# Side-chain replacements in a minibinder against a *Streptococcus catagoni* thioredoxin domain-containing protein

The starting design was a helical minibinder of 63 residues that could not be placed reliably on its target, a thioredoxin domain-containing protein from *Streptococcus catagoni*. All structures and binding outcomes described here were computed, and none was measured.

Target sequence, possibly a single domain of the protein: MKEVSLFDINKMMTQKKTFYLYTGRSTCPHCRRFLPKLLKASKKSKRTVFYLNSQHTKSDKPLQIFRQHYKINTVPNLSFFKAGQSLQSLKKGSKASKQDIYFFLKSLQN

Starting design: SEAEELLEKLTPMQLEYLQAYLRVNGSAEKMSDASFVKLLNYIIEQTEEMEREMAKFDAEDDD

Modelled complex:
Amino acid sequence: MKEVSLFDINKMMTQKKTFYLYTGRSTCPHCRRFLPKLLKASKKSKRTVFYLNSQHTKSDKPLQIFRQHYKINTVPNLSFFKAGQSLQSLKKGSKASKQDIYFFLKSLQN
Amino acid sequence: SEAEELLEKLTPMQLEYLQAYLRVNGSAEKMSDASFVKLLNYIIEQTEEMEREMAKFDAEDDD
């Protein structure tokens, strides 16, 4: 899972790339329960998932604006982007099973 | 019709897959009936494969 900055994300959106974005932080208990399931599902589905570190959201205004605009209000968040738009976010948050995450990764980029 | 029969048989997971497909790729109203039947069969095959793969997760998968 590759960590990306907002600059990297904006570049991908300008290039009209399709991608999955995980937003979270290691200090979040829900994220710690979610991440192992995400990594297994990402490997099994052979889908690349980019990582946006949310640790410094309170002090990072561009990050706050990005999260508000794309409705990334809580973490963990897994979202699918196409042509600069967030088309779908994974439901259930950290309660999603490995199977729920696998289905999300396989069904949207088919 | 064949399309109607296939639609009635879809599981909730298969319907969710169809909705995701249409969200990403566009509505079915521009499809011929034959193309729509092919799409429904494709979705059924893909979801059945996905269910087989998902069952393997609980067996401490191959990573």

Each mutant was made from the working design, the best sequence up to that point, and ranked against it for predicted binding.

## F36→Q

Binder F36 lay in helix 3, and without a reliable pose its contacts were unknown. The glutamine mutant ranked better and became the working design. The binder now had a defined position, although Q36 made no lasting contact with the target, so its contacts did not explain the gain.

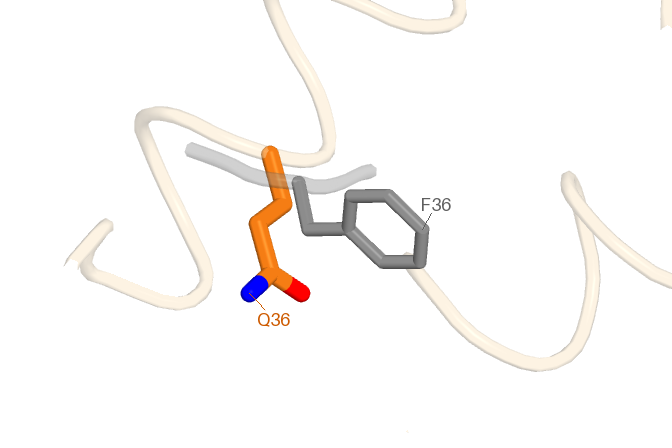
F36→Q, with the old side chain gray and the new one orange; target residues, blue in close-ups, are too distant to appear here. Each close-up shows one of several predicted models, with close polar atoms joined by dashes; the text goes by what most predictions agree on, which may be fewer bonds.

## Y17→T, M50→W and F57→E

In helix 2, Y17 rested on target F103 and S107. In helix 3, M50 met target Y102, F103 and K106, while F57 lay against target K40, K44, K98, Q99 and Y102. The triple mutant ranked far worse and was discarded. It had no reliable pose. Removing two aromatic rings while enlarging a methionine probably disrupted the nonpolar packing, but no single replacement could be blamed.

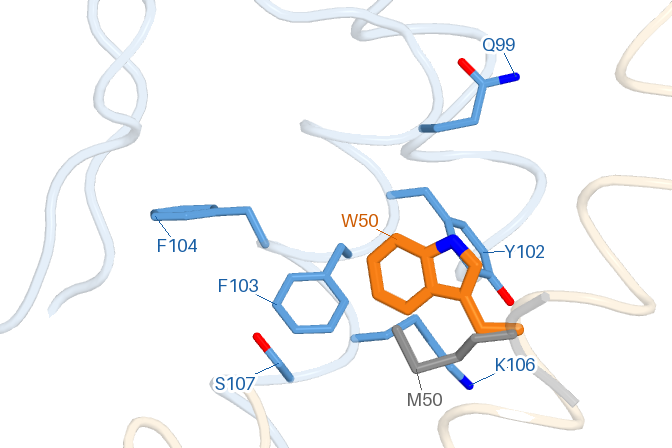
M50→W laid onto the earlier design's pose, beside target Q99, Y102, F103, F104, K106 and S107.

## E16→V and Y21→H

Both positions lay in helix 2, where E16 leaned on target F103 and Y21 on target N110. This pair ranked worse and was not kept. The binder's placement became uncertain. Valine's β-branching suits helices poorly, and histidine offers less packing surface than tyrosine, so either could have contributed.

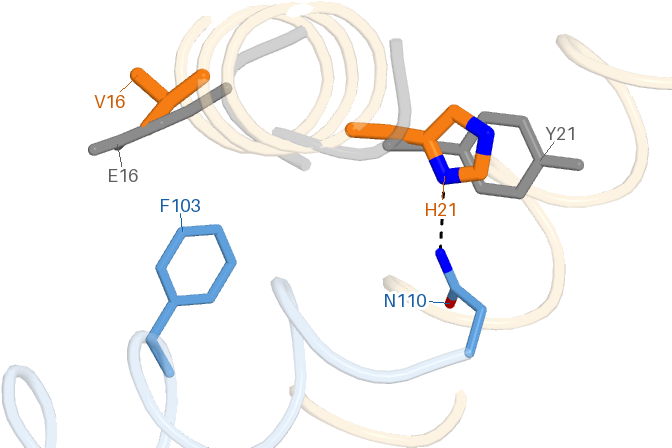
E16→V and Y21→H with target F103 and N110.

## E16→F and E53→D

Binder E16 touched target F103, and E53, in helix 3, touched the neighbouring target Y102. The mutant ranked far worse, leaving the working design unchanged. No dependable pose emerged. A bulky ring at position 16 may have crowded target F103, though its effect was not separated from that of the shorter acid.

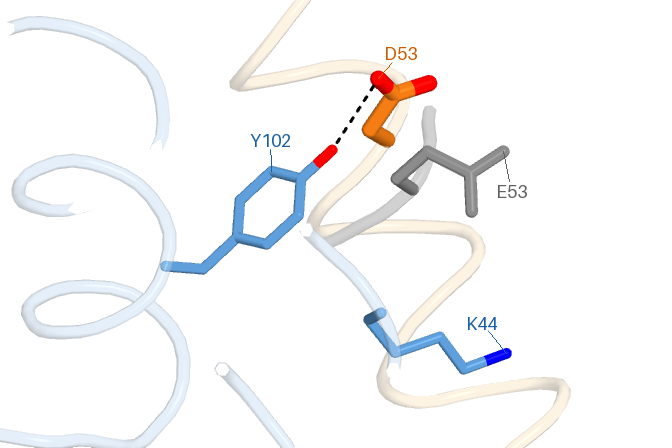
E53→D with target K44 and Y102.

## M13→W, R23→N and M54→Q

From helix 2, M13 contacted target F103 and R23 hydrogen-bonded to target Q88; from helix 3, M54 lay against target Q99 and Y102. Together the replacements ranked far worse and were dropped. The complex was no longer well defined. Exchanging flexible, nonpolar methionines for a large ring and a polar amide plausibly spoiled the fit around the target's aromatic pair.

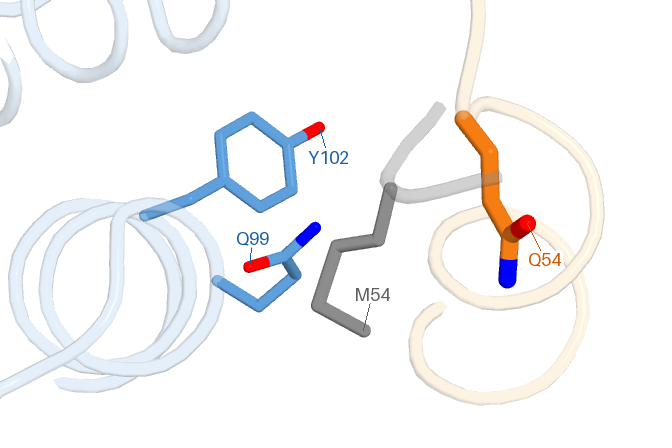
M54→Q superimposed on the earlier design's pose, with target Q99 and Y102.

## M13→Y

Binder M13, which rested on target F103, was next replaced alone. Tyrosine ranked worse, and methionine stayed. The mutant could not be placed with confidence, suggesting that a rigid ring fitted this site less well than a chain able to bend around the target's phenylalanine.

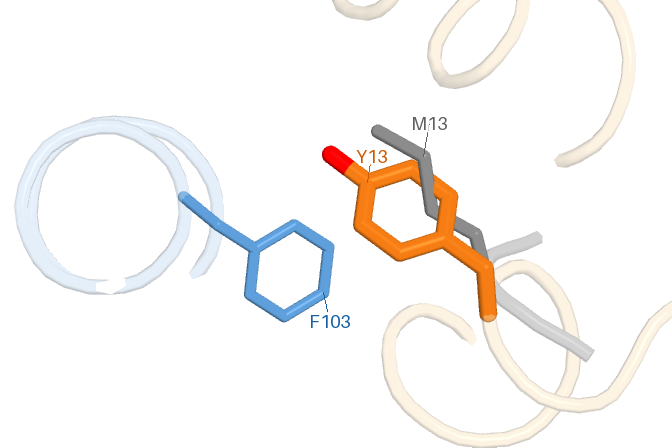
M13→Y beside target F103.

## E16→P and D58→E

Binder E16 lay on target F103, and D58, late in helix 3, hydrogen-bonded to target Q99. The combination ranked far worse and was rejected. It lacked a settled pose. Proline cannot donate a backbone hydrogen bond and probably distorted helix 2, although the longer acid at 58 may also have mattered.

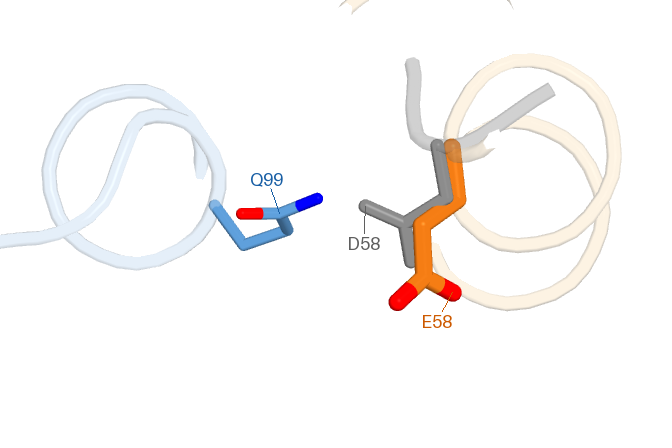
D58→E laid onto the earlier design's pose, near target Q99.

## L10→F, Y21→W and F57→L

Loop residue L10 had no persistent target contact, Y21 met target N110, and F57 lay among target K40, K44, K98, Q99 and Y102. This mutant ranked better, and all three replacements were carried forward.

F10 remained off the interface, W21 only grazed target N110, and L57 kept its predecessor's partners except target K40. Elsewhere, R23 settled against target Q88, M54 gained a backbone hydrogen bond with target Q99, and D58 formed a salt bridge with target K98. The smaller but still nonpolar leucine may have let helix 3 seat differently, though the credit could not be divided.

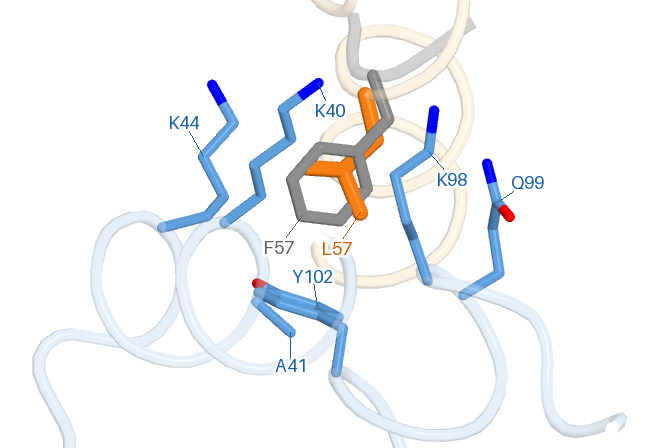
F57→L among target K40, A41, K44, K98, Q99 and Y102.

## M13→K and E60→P

Binder M13 touched target F103, while E60, near the end of helix 3, paired with target K44. The mutant ranked worse and was set aside. K13 still reached target F103, but P60 made no steady contact. Binder E53 and D61 lost salt bridges to target K44 and K40, respectively, and R23 lost its packing against target Q88, although L57 gained contacts with target K40 and K98. Both a charge beside the aromatic ring and a proline disturbing the acidic helix end were plausible causes.

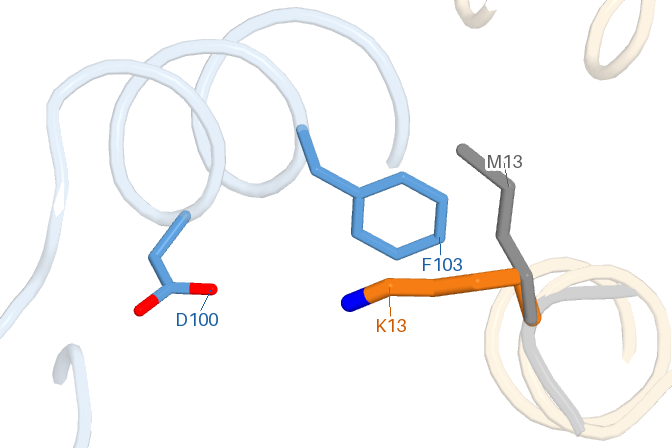
M13→K with target D100 and F103.

## E16→A and K56→D

Binder E16 leaned on target F103, and K56, in helix 3, only brushed target K44. The pair ranked better and entered the working design. A16 preserved the contact with target F103, and D56 formed a salt bridge with target K44. Binder E53 traded its own bridge to that lysine for a hydrogen bond to target Y102, while R23 lost contact with target L87. Reversing the charge probably turned repulsion into attraction, and the small, helix-favouring alanine may have helped as well.

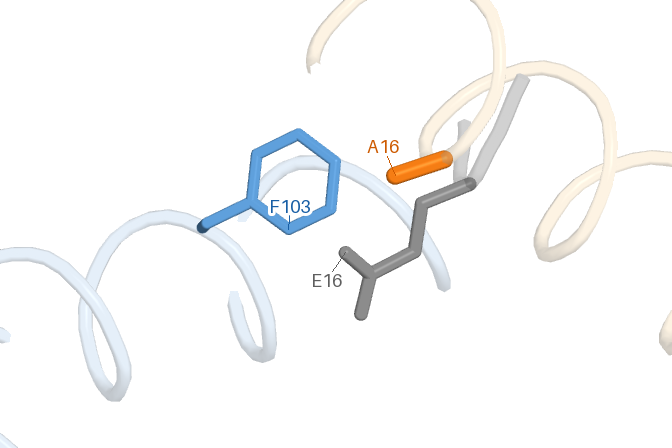
E16→A beside target F103.

## A28→P and E53→D

Binder A28 sat in a loop without a steady target partner; E53 lay against target K44 and Y102 and hydrogen-bonded to the latter. Ranking better, this mutant became the working design. P28 stayed off the target, and D53 kept the glutamate's contacts. Binder E49 gained a salt bridge with target K106 and M54 reached target F103, whereas L57 lost its packing on target K98 and E60 its bridge to target K44.

Proline may have stiffened the loop, or aspartate allowed a closer approach. E53→D had earlier accompanied E16→F in a mutant that ranked far worse, which now cast suspicion on the phenylalanine, although the surrounding sequence had also changed.

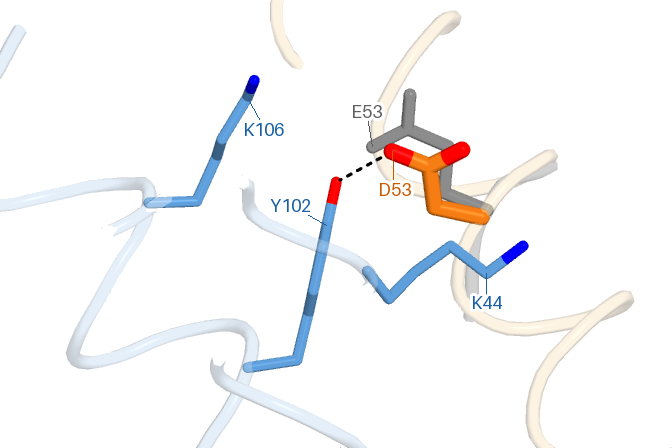
E53→D with target K44, Y102 and K106.

## R23→S and D63→Q

Binder R23 both lay against and hydrogen-bonded to target Q88, while the terminal D63 had no regular partner. The ranking scarcely moved, and neither replacement was kept. S23 retained the hydrogen bond without the packing, Q63 remained free, and E60 gained a bridge to target K98. A small polar residue thus seemed sufficient at 23.

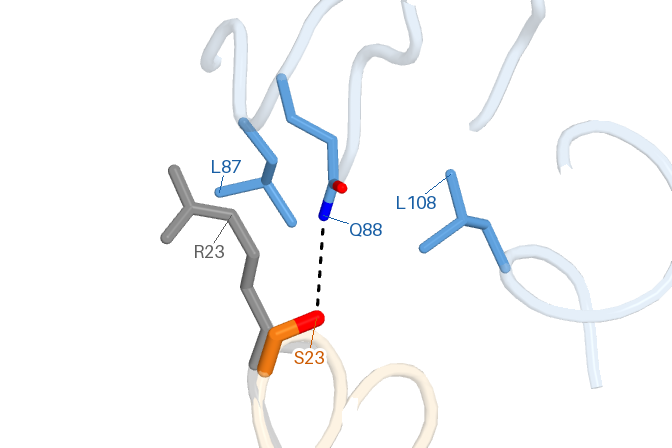
R23→S with target L87, Q88 and L108.

## D56→P and D58→A

These helix 3 aspartates supplied, respectively, a salt bridge to target K44 and a hydrogen bond to target Q99. The mutant ranked far worse and was abandoned. Both interactions disappeared, with A58 merely skimming target Q99, and the bridge from E49 to target K106 went too. Proline probably compounded the lost polar contacts by distorting the helix.

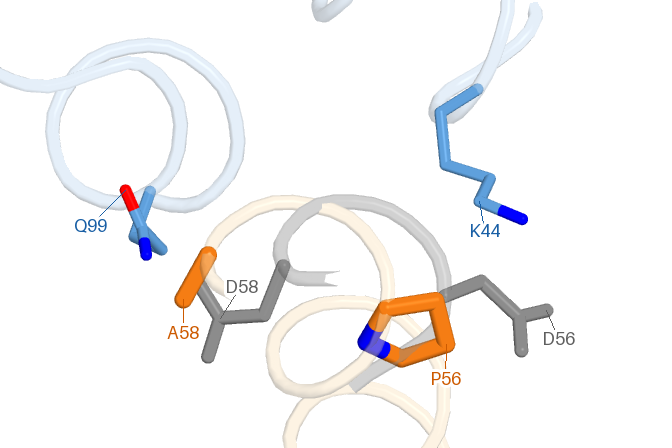
D56→P and D58→A with target K44 and Q99.

## N25→H and E60→D

In helix 2, N25 lightly touched target N110, while E60 in helix 3 skirted target K40, K44 and K98. The mutant ranked about level with the working design, which was retained. H25 brushed target N110, D60 brushed target K40 and K98, and L57 regained packing against target K98. These peripheral positions apparently tolerated the exchanges.

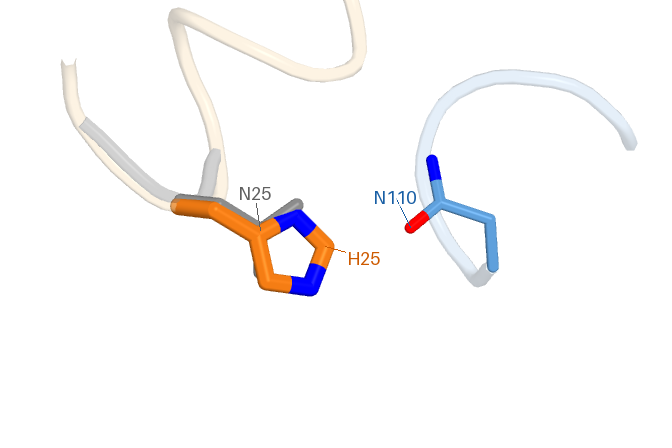
N25→H beside target N110.

## L22→I, D58→N and D63→Q

Neither L22, in helix 2, nor D63 consistently touched the target, whereas D58 hydrogen-bonded to target Q99. The three replacements ranked better and were adopted. N58 kept that bond, so it did not require a charge, and I22 and Q63 stayed off the interface. The unchanged contacts left the improvement unexplained.

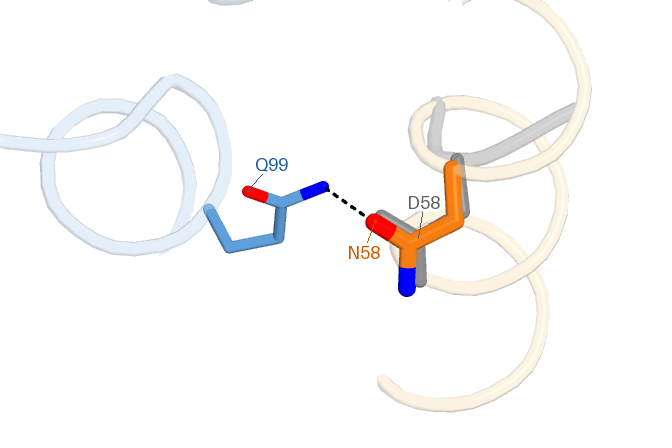
D58→N beside target Q99.

## V24→Q

Binder V24, in helix 2, nestled against target K82 and L108 and made a backbone hydrogen bond with the lysine. Glutamine ranked worse, so valine remained. Q24 lay against target K82 and L87 and hydrogen-bonded to target K82 and the backbone of target L108, and E60 gained a bridge to target K98. However, A20 lost its packing on target S107, and N25 its hydrogen bond to target N110. The longer polar chain seemingly made its bonds at its neighbours' expense.

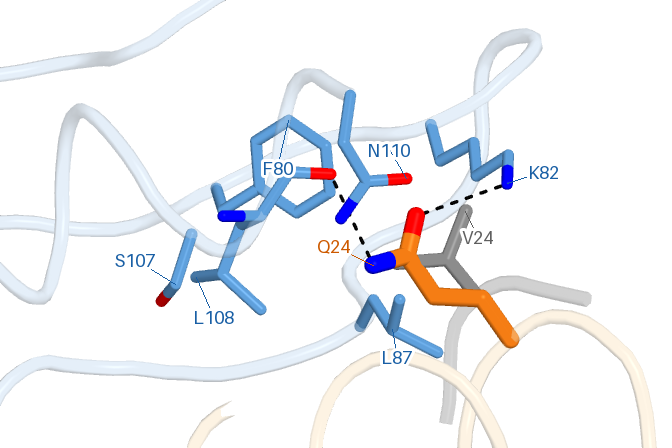
V24→Q among target F80, K82, L87, S107, L108 and N110.

## The resulting design and the target's preferences

The best design overall carried L10→F, E16→A, Y21→W, L22→I, A28→P, F36→Q, E53→D, K56→D, F57→L, D58→N and D63→Q. It ranked far better than the start, and its interface was predicted with confidence.

Final design: SEAEELLEKFTPMQLAYLQAWIRVNGSPEKMSDASQVKLLNYIIEQTEEMERDMADLNAEDDQ

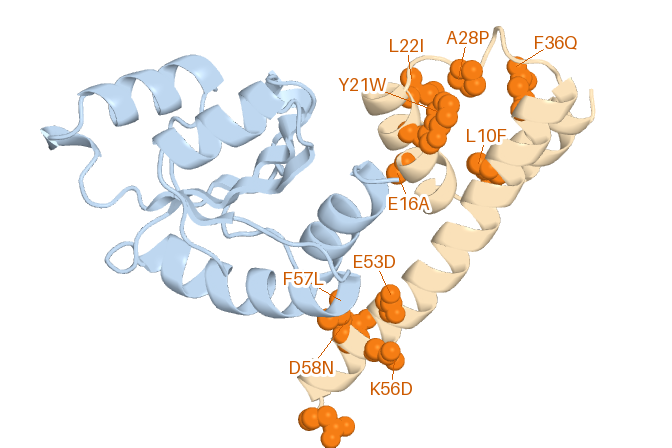
The final complex, with the target pale blue, the binder pale orange and side chains that differ from the start as orange spheres.

The predictions favoured a nonpolar cover for target Y102 and F103, supplied by flexible methionines at binder positions 13, 50 and 54, a small alanine at 16 and leucine at 57. Helix 2 extended the interface, with Y17 and A20 on target S107, W21 and N25 at target N110, and a compact V24 against target K82 and L108. Around this core, the favoured design set acids opposite lysines: binder E49, D56 and D61 paired with target K106, K44 and K98, respectively. Polar side chains added hydrogen bonds, from D53 to target Y102, N58 to target Q99, and arginine or serine at 23 to target Q88.

The predictions most directly disfavoured tyrosine at binder position 13 and glutamine at 24, each tested alone. With less certainty, the combined mutants argued against prolines within the contacting helices, bulky or β-branched residues at 16, and larger rings or polar groups in place of the methionines and the nonpolar residue at 57.